The target was a DUF306 domain-containing protein from Laribacter.

Target sequence: MFKLSSLMLAAATSLLVTACATPGGQVASPLPQGKWSGPDGLTLMILDGQLYATTPCVKFGGPVGMQDGRLVTGSLMRTELGCQTHEAAAENALVGFFESSPAILRSGQNAMTLSSGTASMSFTRAPM

Starting minibinder sequence: PPTISEAELRALLRRFREEIGGPGVADDVIFFLQVLRRQFALTRRQRRLFRRALREARREAAQ

The predicted pose of the binder on its target:
Amino acid sequence: MFKLSSLMLAAATSLLVTACATPGGQVASPLPQGKWSGPDGLTLMILDGQLYATTPCVKFGGPVGMQDGRLVTGSLMRTELGCQTHEAAAENALVGFFESSPAILRSGQNAMTLSSGTASMSFTRAPM
Amino acid sequence: PPTISEAELRALLRRFREEIGGPGVADDVIFFLQVLRRQFALTRRQRRLFRRALREARREAAQ
Repeated sequence: MFKLSSLMLAAATSLLVTACATPGGQVASPLPQGKWSGPDGLTLMILDGQLYATTPCVKFGGPVGMQDGRLVTGSLMRTELGCQTHEAAAENALVGFFESSPAILRSGQNAMTLSSGTASMSFTRAPM
Repeated sequence: PPTISEAELRALLRRFREEIGGPGVADDVIFFLQVLRRQFALTRRQRRLFRRALREARREAAQ
């Protein structure tokens, strides 16, 4: 009687929360302002429409906004003196990840995940 | 690139200094001021504000 498919139908209708775009428009979700700690020593700061990011070997930043629940950057400027040669692919992948307009998945006030569909990064809020 | 008013720019630079500034991060401050400067079409007076902020950051980096 109570089939798993009935529960899945109820869960599918609950996905209206994830698609909380207004009829005829987008739900304006705020940028995840503040300082965030990510993987591998990545520190991210989002302040006043600007993204500032550092790792132990590279800095990058530029304008940032949000569209359709995604973090949208302009072209990111990065330091000329980057990571060592053996880390260059990882450095390029990191900057490219942010330029890919990853989706913002918030978990309360102090955690978020950025997801590009092929990669994701989890962040926790850092003290200022 | 978009313009910014004098009042908005002064507030932005103040917030930036409060949230990012300090002697332990002087090289970060220098780089991010250059990032921020490139976001706007600046007047001559506004460019002077950025040059002052950069000089202060470079002075702190030398300490």

All structures and binding outcomes here were computed predictions, not laboratory measurements.

## Trial 1: D28Y

According to the prediction, D28Y made the binder far worse at holding the target than the starting design, which remained the baseline. Asp28, on the binder's second helix, had formed a salt bridge with target Lys59. Tyrosine removed the negative charge and added a bulky ring, and the variant could not be placed reliably on the target. Loss of the charge pair was a likely cause, though crowding may also have contributed.

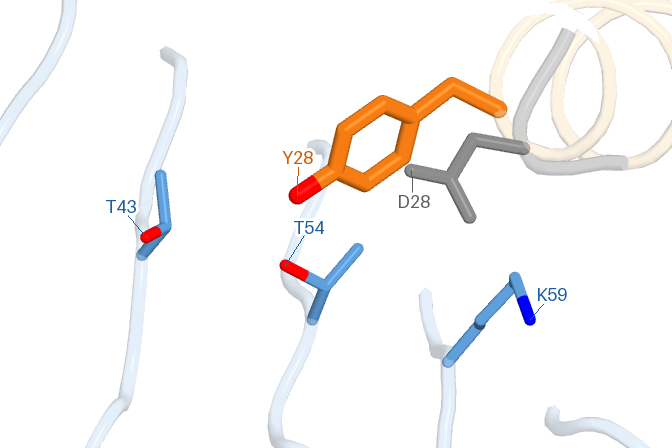
D28Y overlaid on the earlier pose, with the old side chain in gray, the new one in orange, and target Thr43, Thr54 and Lys59 in blue. Only one of the repeated predictions is pictured each time, with dashes for its possible hydrogen bonds; the description keeps to bonds found in a majority of the models.

## Trial 2: E19A

After E19A, the binder showed a gain in predicted affinity over the baseline, and the edit was carried forward. Glu19, on the binder's first helix, had rested against target Leu47 and Met128. Alanine touched target Met45 instead, while binder Ile20 lost its contact with that methionine. These target side chains are all nonpolar, so the gain plausibly came from taking a carboxylate out of a greasy patch.

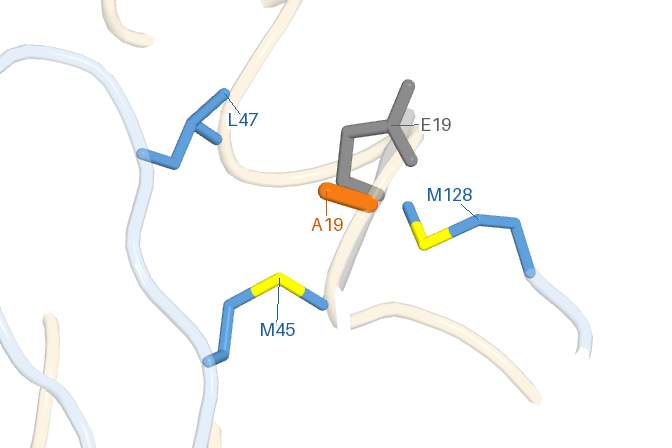
E19A beside target Met45, Leu47 and Met128.

## Trial 3: F32Y

With F32Y in place, the binder underperformed the baseline by a wide margin in the prediction. Phe32, on the binder's second helix, had lain against target Tyr52, Ala53 and Thr54. Tyrosine kept the Tyr52 contact, reached target Met45 and hydrogen-bonded to Thr54, but left Ala53. Binder Ile20 also traded target Tyr52 for Met45, and binder Val35 picked up Tyr52. The hydroxyl seemed to disturb the fit of the ring by more than its hydrogen bond could repay.

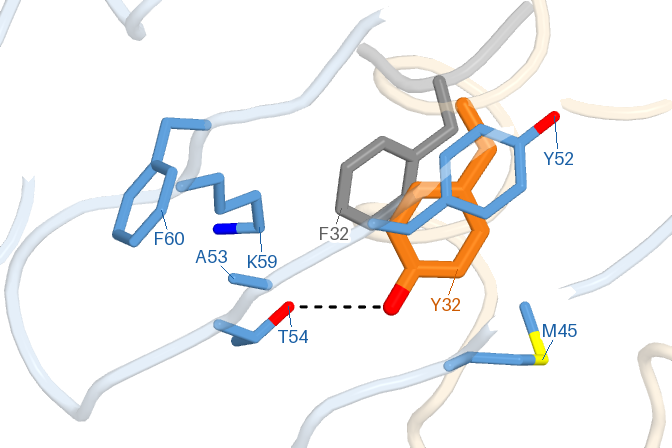
F32Y among target Met45, Tyr52, Ala53 and Thr54.

## Trial 4: R15K/F31S/F32I

When R15K/F31S/F32I was applied, predicted binding went down sharply. In the baseline, binder Arg15 on the first helix formed a salt bridge with target Asp48. Binder Phe31, next to Phe32 on the second helix, spanned target strand residues Lys59 and Phe60 and loop residues Met77, Arg78 and Thr79.

No dependable complex emerged for the variant. Lysine preserved the positive charge, so losing both aromatic rings was the likelier problem, but the trial did not separate the edits.

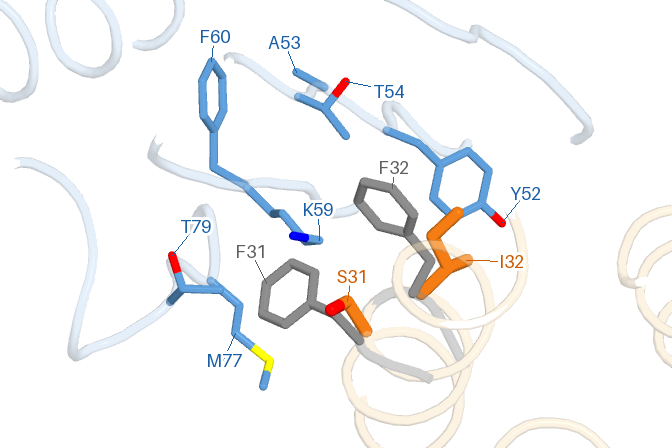
F31S and F32I overlaid on the earlier pose, near target Tyr52, Thr54, Lys59, Phe60 and Met77.

## Trial 5: A19L

With A19L, modelled binding came out far weaker than for the baseline. Binder Ala19 had touched target Met45, and leucine would seem a reasonable partner for that nonpolar surface, yet the variant had no convincing bound arrangement. Hydrophobicity alone was apparently not enough here. Leucine's shape may have fitted poorly, though there were no reliable contacts to confirm it.

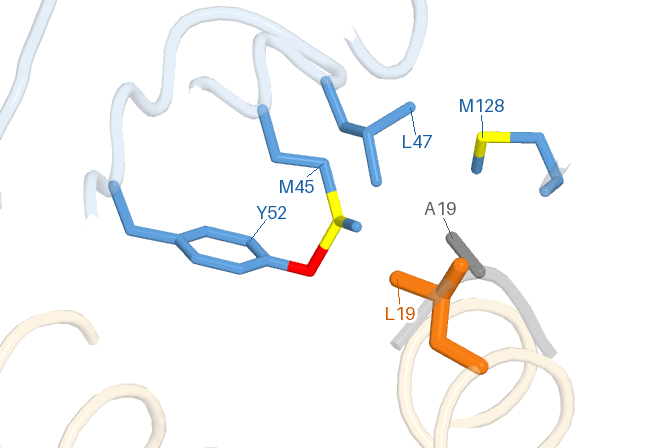
A19L with target Met45, Leu47, Tyr52 and Met128.

## Trial 6: R15I/F32Y/L36F

Once R15I/F32Y/L36F was introduced, the design became a much weaker binder in the prediction, and its position on the target was uncertain. Isoleucine could not replace binder Arg15's salt bridge to target Asp48. Phenylalanine added bulk where binder Leu36, late in the second helix, had met target Gln50. F32Y had already done badly alone and might have sufficed to explain the loss, so little could be concluded about the other two edits.

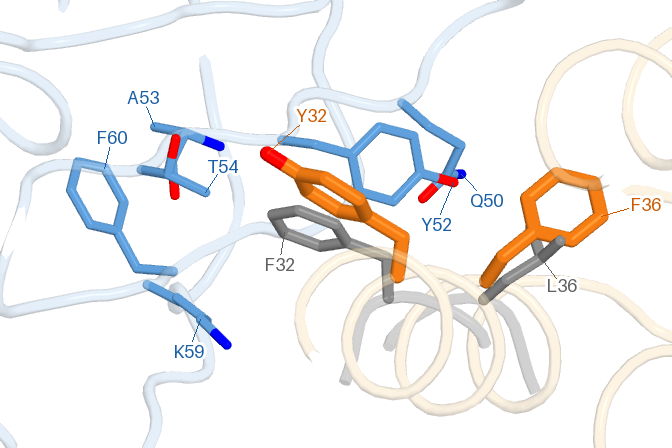
F32Y and L36F near target Gln50, Tyr52, Ala53 and Thr54.

## Trial 7: I20M

The prediction indicated that I20M made the binder better at holding the target, and it joined E19A in the baseline. Ile20, on the binder's first helix, had leaned on target Tyr52. Methionine engaged target Met45, and binder Phe32 gained a contact with target Phe60. A flexible, unbranched side chain probably followed the surface of the target's strands more easily while keeping the position nonpolar.

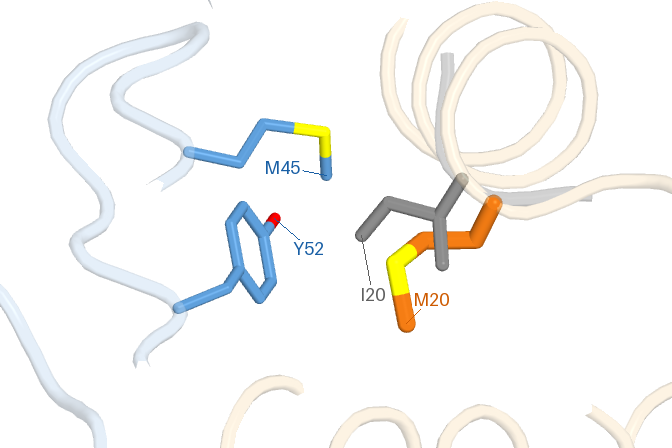
I20M next to target Met45 and Tyr52.

## Trial 8: L12Y/F32E/V35K

After L12Y/F32E/V35K, the binder showed a large loss in predicted affinity relative to the baseline. Binder Leu12, on the first helix, had touched target Asp48. On the second helix, Phe32 had covered target Tyr52, Ala53, Thr54 and Phe60, while Val35 sat against target Gly61 and Met77.

The variant found no well-defined binding position. Burying charges where two nonpolar side chains had been was probably costly, although no single edit could be blamed.

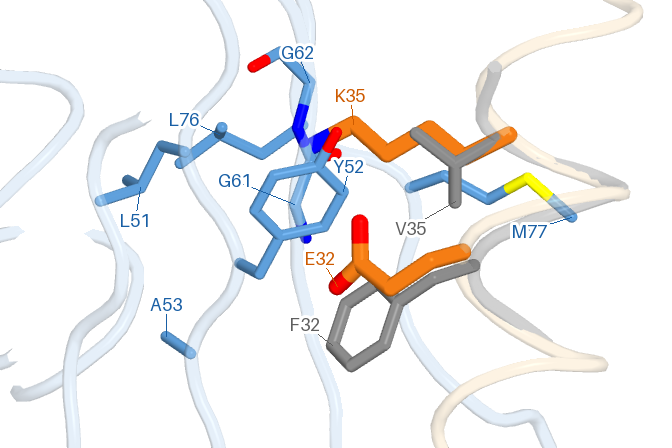
F32E and V35K overlaid on the earlier pose, near target Tyr52, Ala53, Gly61, Gly62 and Met77.

## Trial 9: A19I

With A19I in place, the binder was predicted to fall far short of the baseline. Isoleucine kept alanine's contact with target Met45 and extended to target Leu47 and Met128. On the binder's second helix, however, Phe32 lost target Phe60 and Leu36 lost target Tyr52. In this background, the larger residue may have improved its own packing at the expense of how the other helix sat.

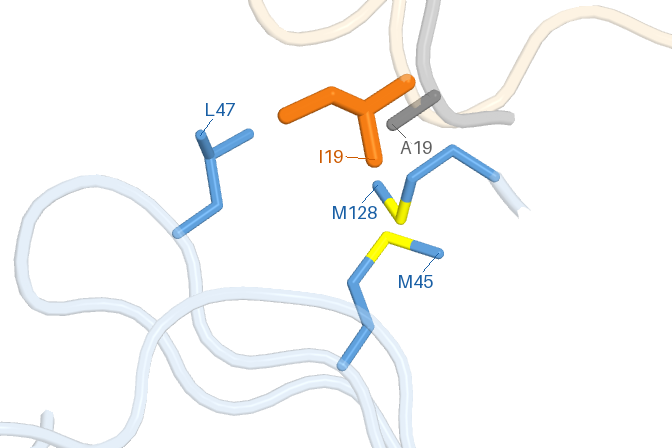
A19I against target Met45, Leu47 and Met128.

## Trial 10: F32V

When F32V was applied, computed binding dropped steeply. Valine at binder position 32 still reached target Tyr52 but gave up Ala53, Thr54 and Phe60. New contacts appeared from binder Phe16 to target Leu47 and Gln50, and from binder Phe31 to target Tyr52, without making up the difference. Taken with F32Y, this suggested that the site needed both the reach of a phenyl ring and its lack of a polar tip.

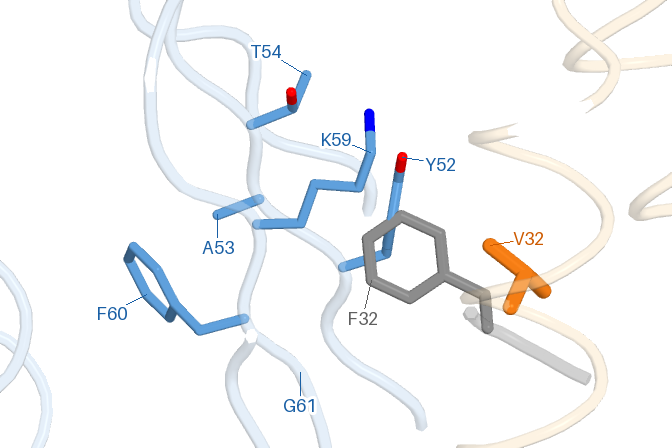
F32V with target Tyr52, Ala53, Thr54 and Phe60.

## Trial 11: D27E

With D27E, predicted binding came out about equal to the baseline, and the edit was not kept. Asp27, on the binder's second helix, only grazed target Lys59, and the longer glutamate did the same. Binder Arg15 gained some packing against target Asp48 with no evident benefit. Position 27 appeared to lie at the rim of the interface.

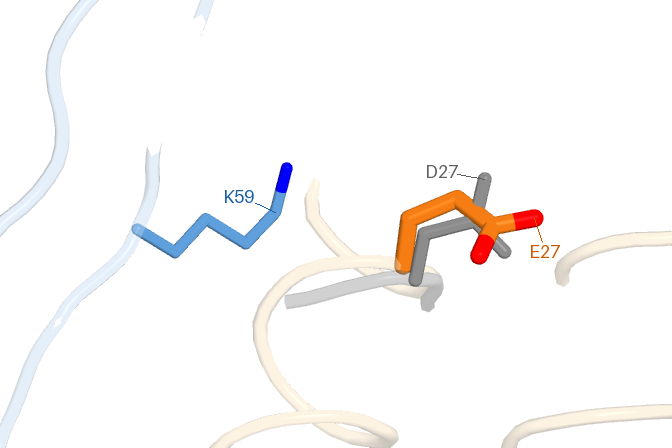
D27E near target Lys59.

## Trial 12: E8Q

Once E8Q was introduced, the design was modelled as neither a tighter nor a weaker binder, so the baseline stood. Neither glutamate nor glutamine at this position on the binder's first helix made lasting contact with the target, which probably explained why the charge mattered so little.

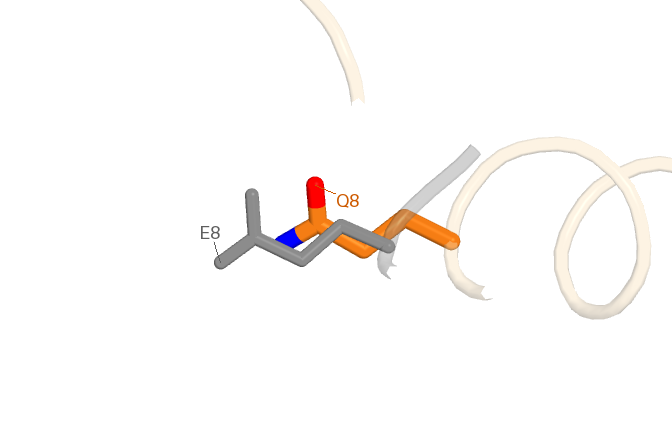
E8Q on the binder, with no target residue close enough to be drawn.

## Trial 13: F31L

According to the prediction, F31L left the binder far less able to hold the target. Binder Phe31 had bridged target Lys59 and Phe60 and the target loop from Met77 to Thr79, and with leucine there the complex was no longer reliably defined. Leucine is still hydrophobic, so the loss pointed to a need for the broad, flat ring. It also showed that changing this residue alone could undo the modelled interface.

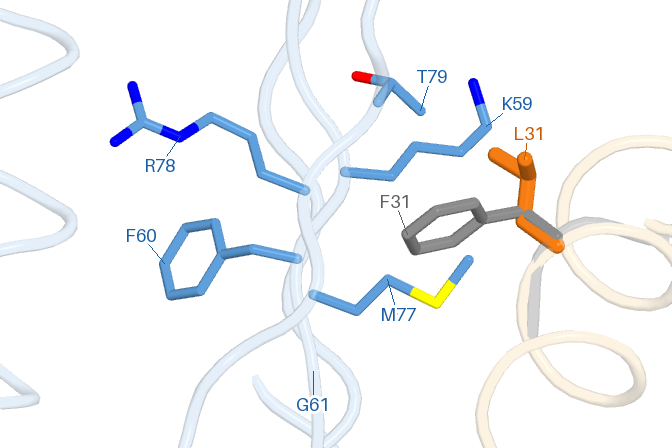
F31L overlaid on the earlier pose, among target Lys59, Phe60, Gly61, Met77, Arg78 and Thr79.

## Trial 14: L36Q

After L36Q, the binder's expected affinity fell far below that of the baseline. Binder Leu36 had nestled against target Gln50 and Tyr52, whereas the variant yielded no trustworthy placement. Glutamine is similar in size, but its amide needs hydrogen-bond partners when shielded from water. The position seemed to call for nonpolar packing despite the polar groups nearby.

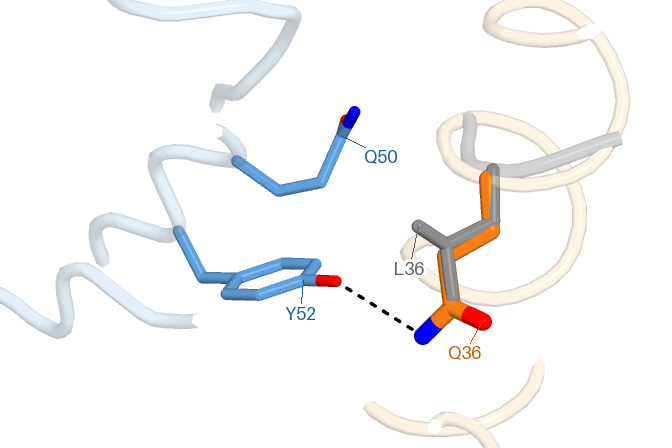
L36Q beside target Gln50 and Tyr52.

## Trial 15: D27N

With D27N in place, the binder roughly matched the baseline in the prediction, and the edit was not carried forward. Asparagine brushed target Lys59 as lightly as aspartate had. Since neither lengthening nor neutralizing the side chain mattered, binder Asp27 probably contributed little to holding that lysine.

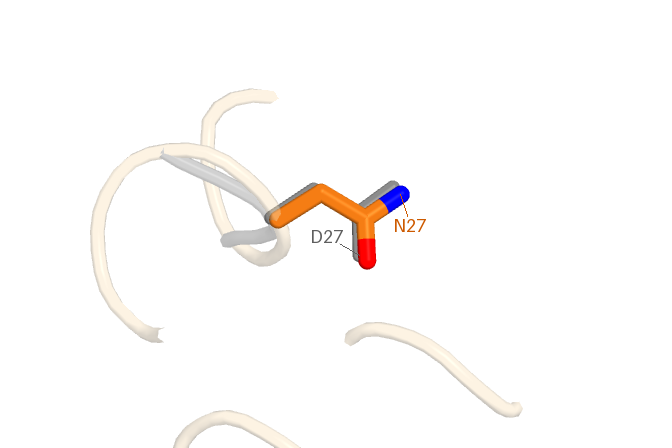
D27N on the binder, with no target residue near enough to appear.

## Trial 16: A11R/A19I/G24T

When A11R/A19I/G24T was applied, predicted binding went up, and all three edits were kept. On the binder's first helix, Ala11 had made no steady contact, but arginine reached target Asp48 and formed a salt bridge. Where binder Ala19 had touched only target Met45, Ile19 lay against target Lys35, Met45, Leu47 and Met128 and made a backbone hydrogen bond to Lys35. Thr24, in a binder loop, had no persistent target contact, like the glycine before it.

Binder Leu12 also gained target Leu47 and Gln50, and binder Arg15 gained Leu47. On the second helix, Asp28 lost its packing against target Lys59 while keeping the salt bridge, and Phe32 left target Ala53 and Thr54.

A19I alone had fared far worse on the same baseline, so its effect depended on one or both companion edits. The new salt bridge may have seated the first helix in a way that accommodated isoleucine, but neither A11R nor G24T was tested separately.

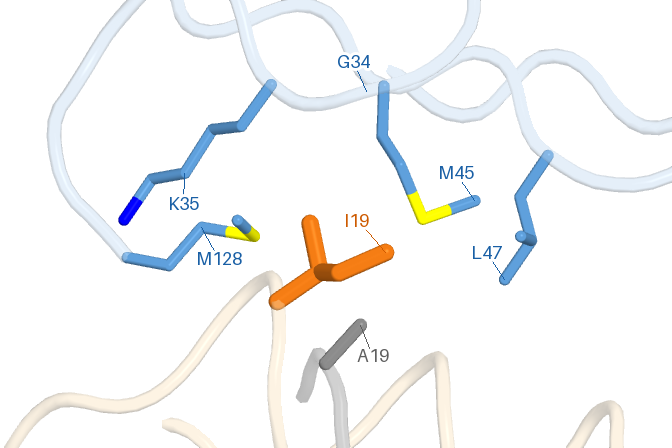
A19I among target Gly34, Lys35, Met45, Leu47 and Met128.

## The final design

The best design came from trial 16 and was predicted to bind far better than the start, from which it differed by A11R/E19I/I20M/G24T.

Final sequence: PPTISEAELRRLLRRFREIMGGPTVADDVIFFLQVLRRQFALTRRQRRLFRRALREARREAAQ

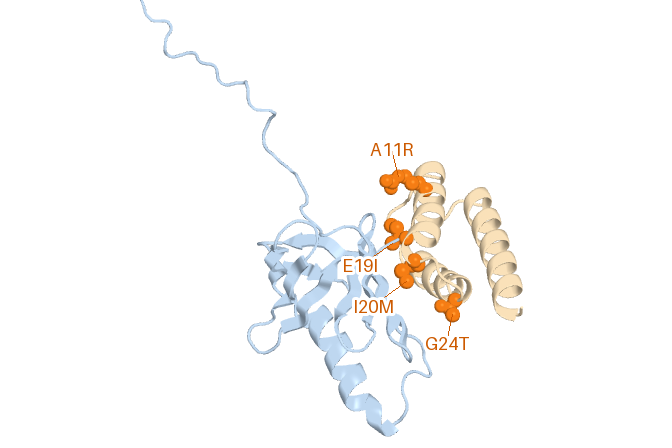
The whole final complex, with the target in pale blue, the binder in pale orange and the side chains that differ from the start as orange spheres.

## What this target wanted from a binder

The predictions favored a nonpolar core on the binder's second helix, with phenylalanine at both 31 and 32. Phe31 linked the target's strands to its Met77 loop and did not tolerate leucine. Phe32 sat on target Tyr52 and tolerated neither tyrosine nor valine. Leucine was preferred to glutamine at binder position 36, against target Gln50. Binder Val35 covered target Gly61, but was changed only alongside other edits.

On the first helix, the predictions favored methionine at 20 and an uncharged residue at 19, both facing target Met45. Position 19 depended on its surroundings: alanine improved on glutamate, leucine and isoleucine did badly as single edits, and isoleucine succeeded only together with Arg11 and Thr24.

Charge pairs flanked this core in the best model, with binder Asp28 meeting target Lys59 and binder Arg11 meeting target Asp48. Binder positions 8 and 27 accepted conservative edits without benefit. The changes to avoid, as far as the predictions showed, were replacing Asp28 with a bulky neutral residue, shrinking either central phenylalanine, and putting polar or charged groups into the nonpolar face of the second helix.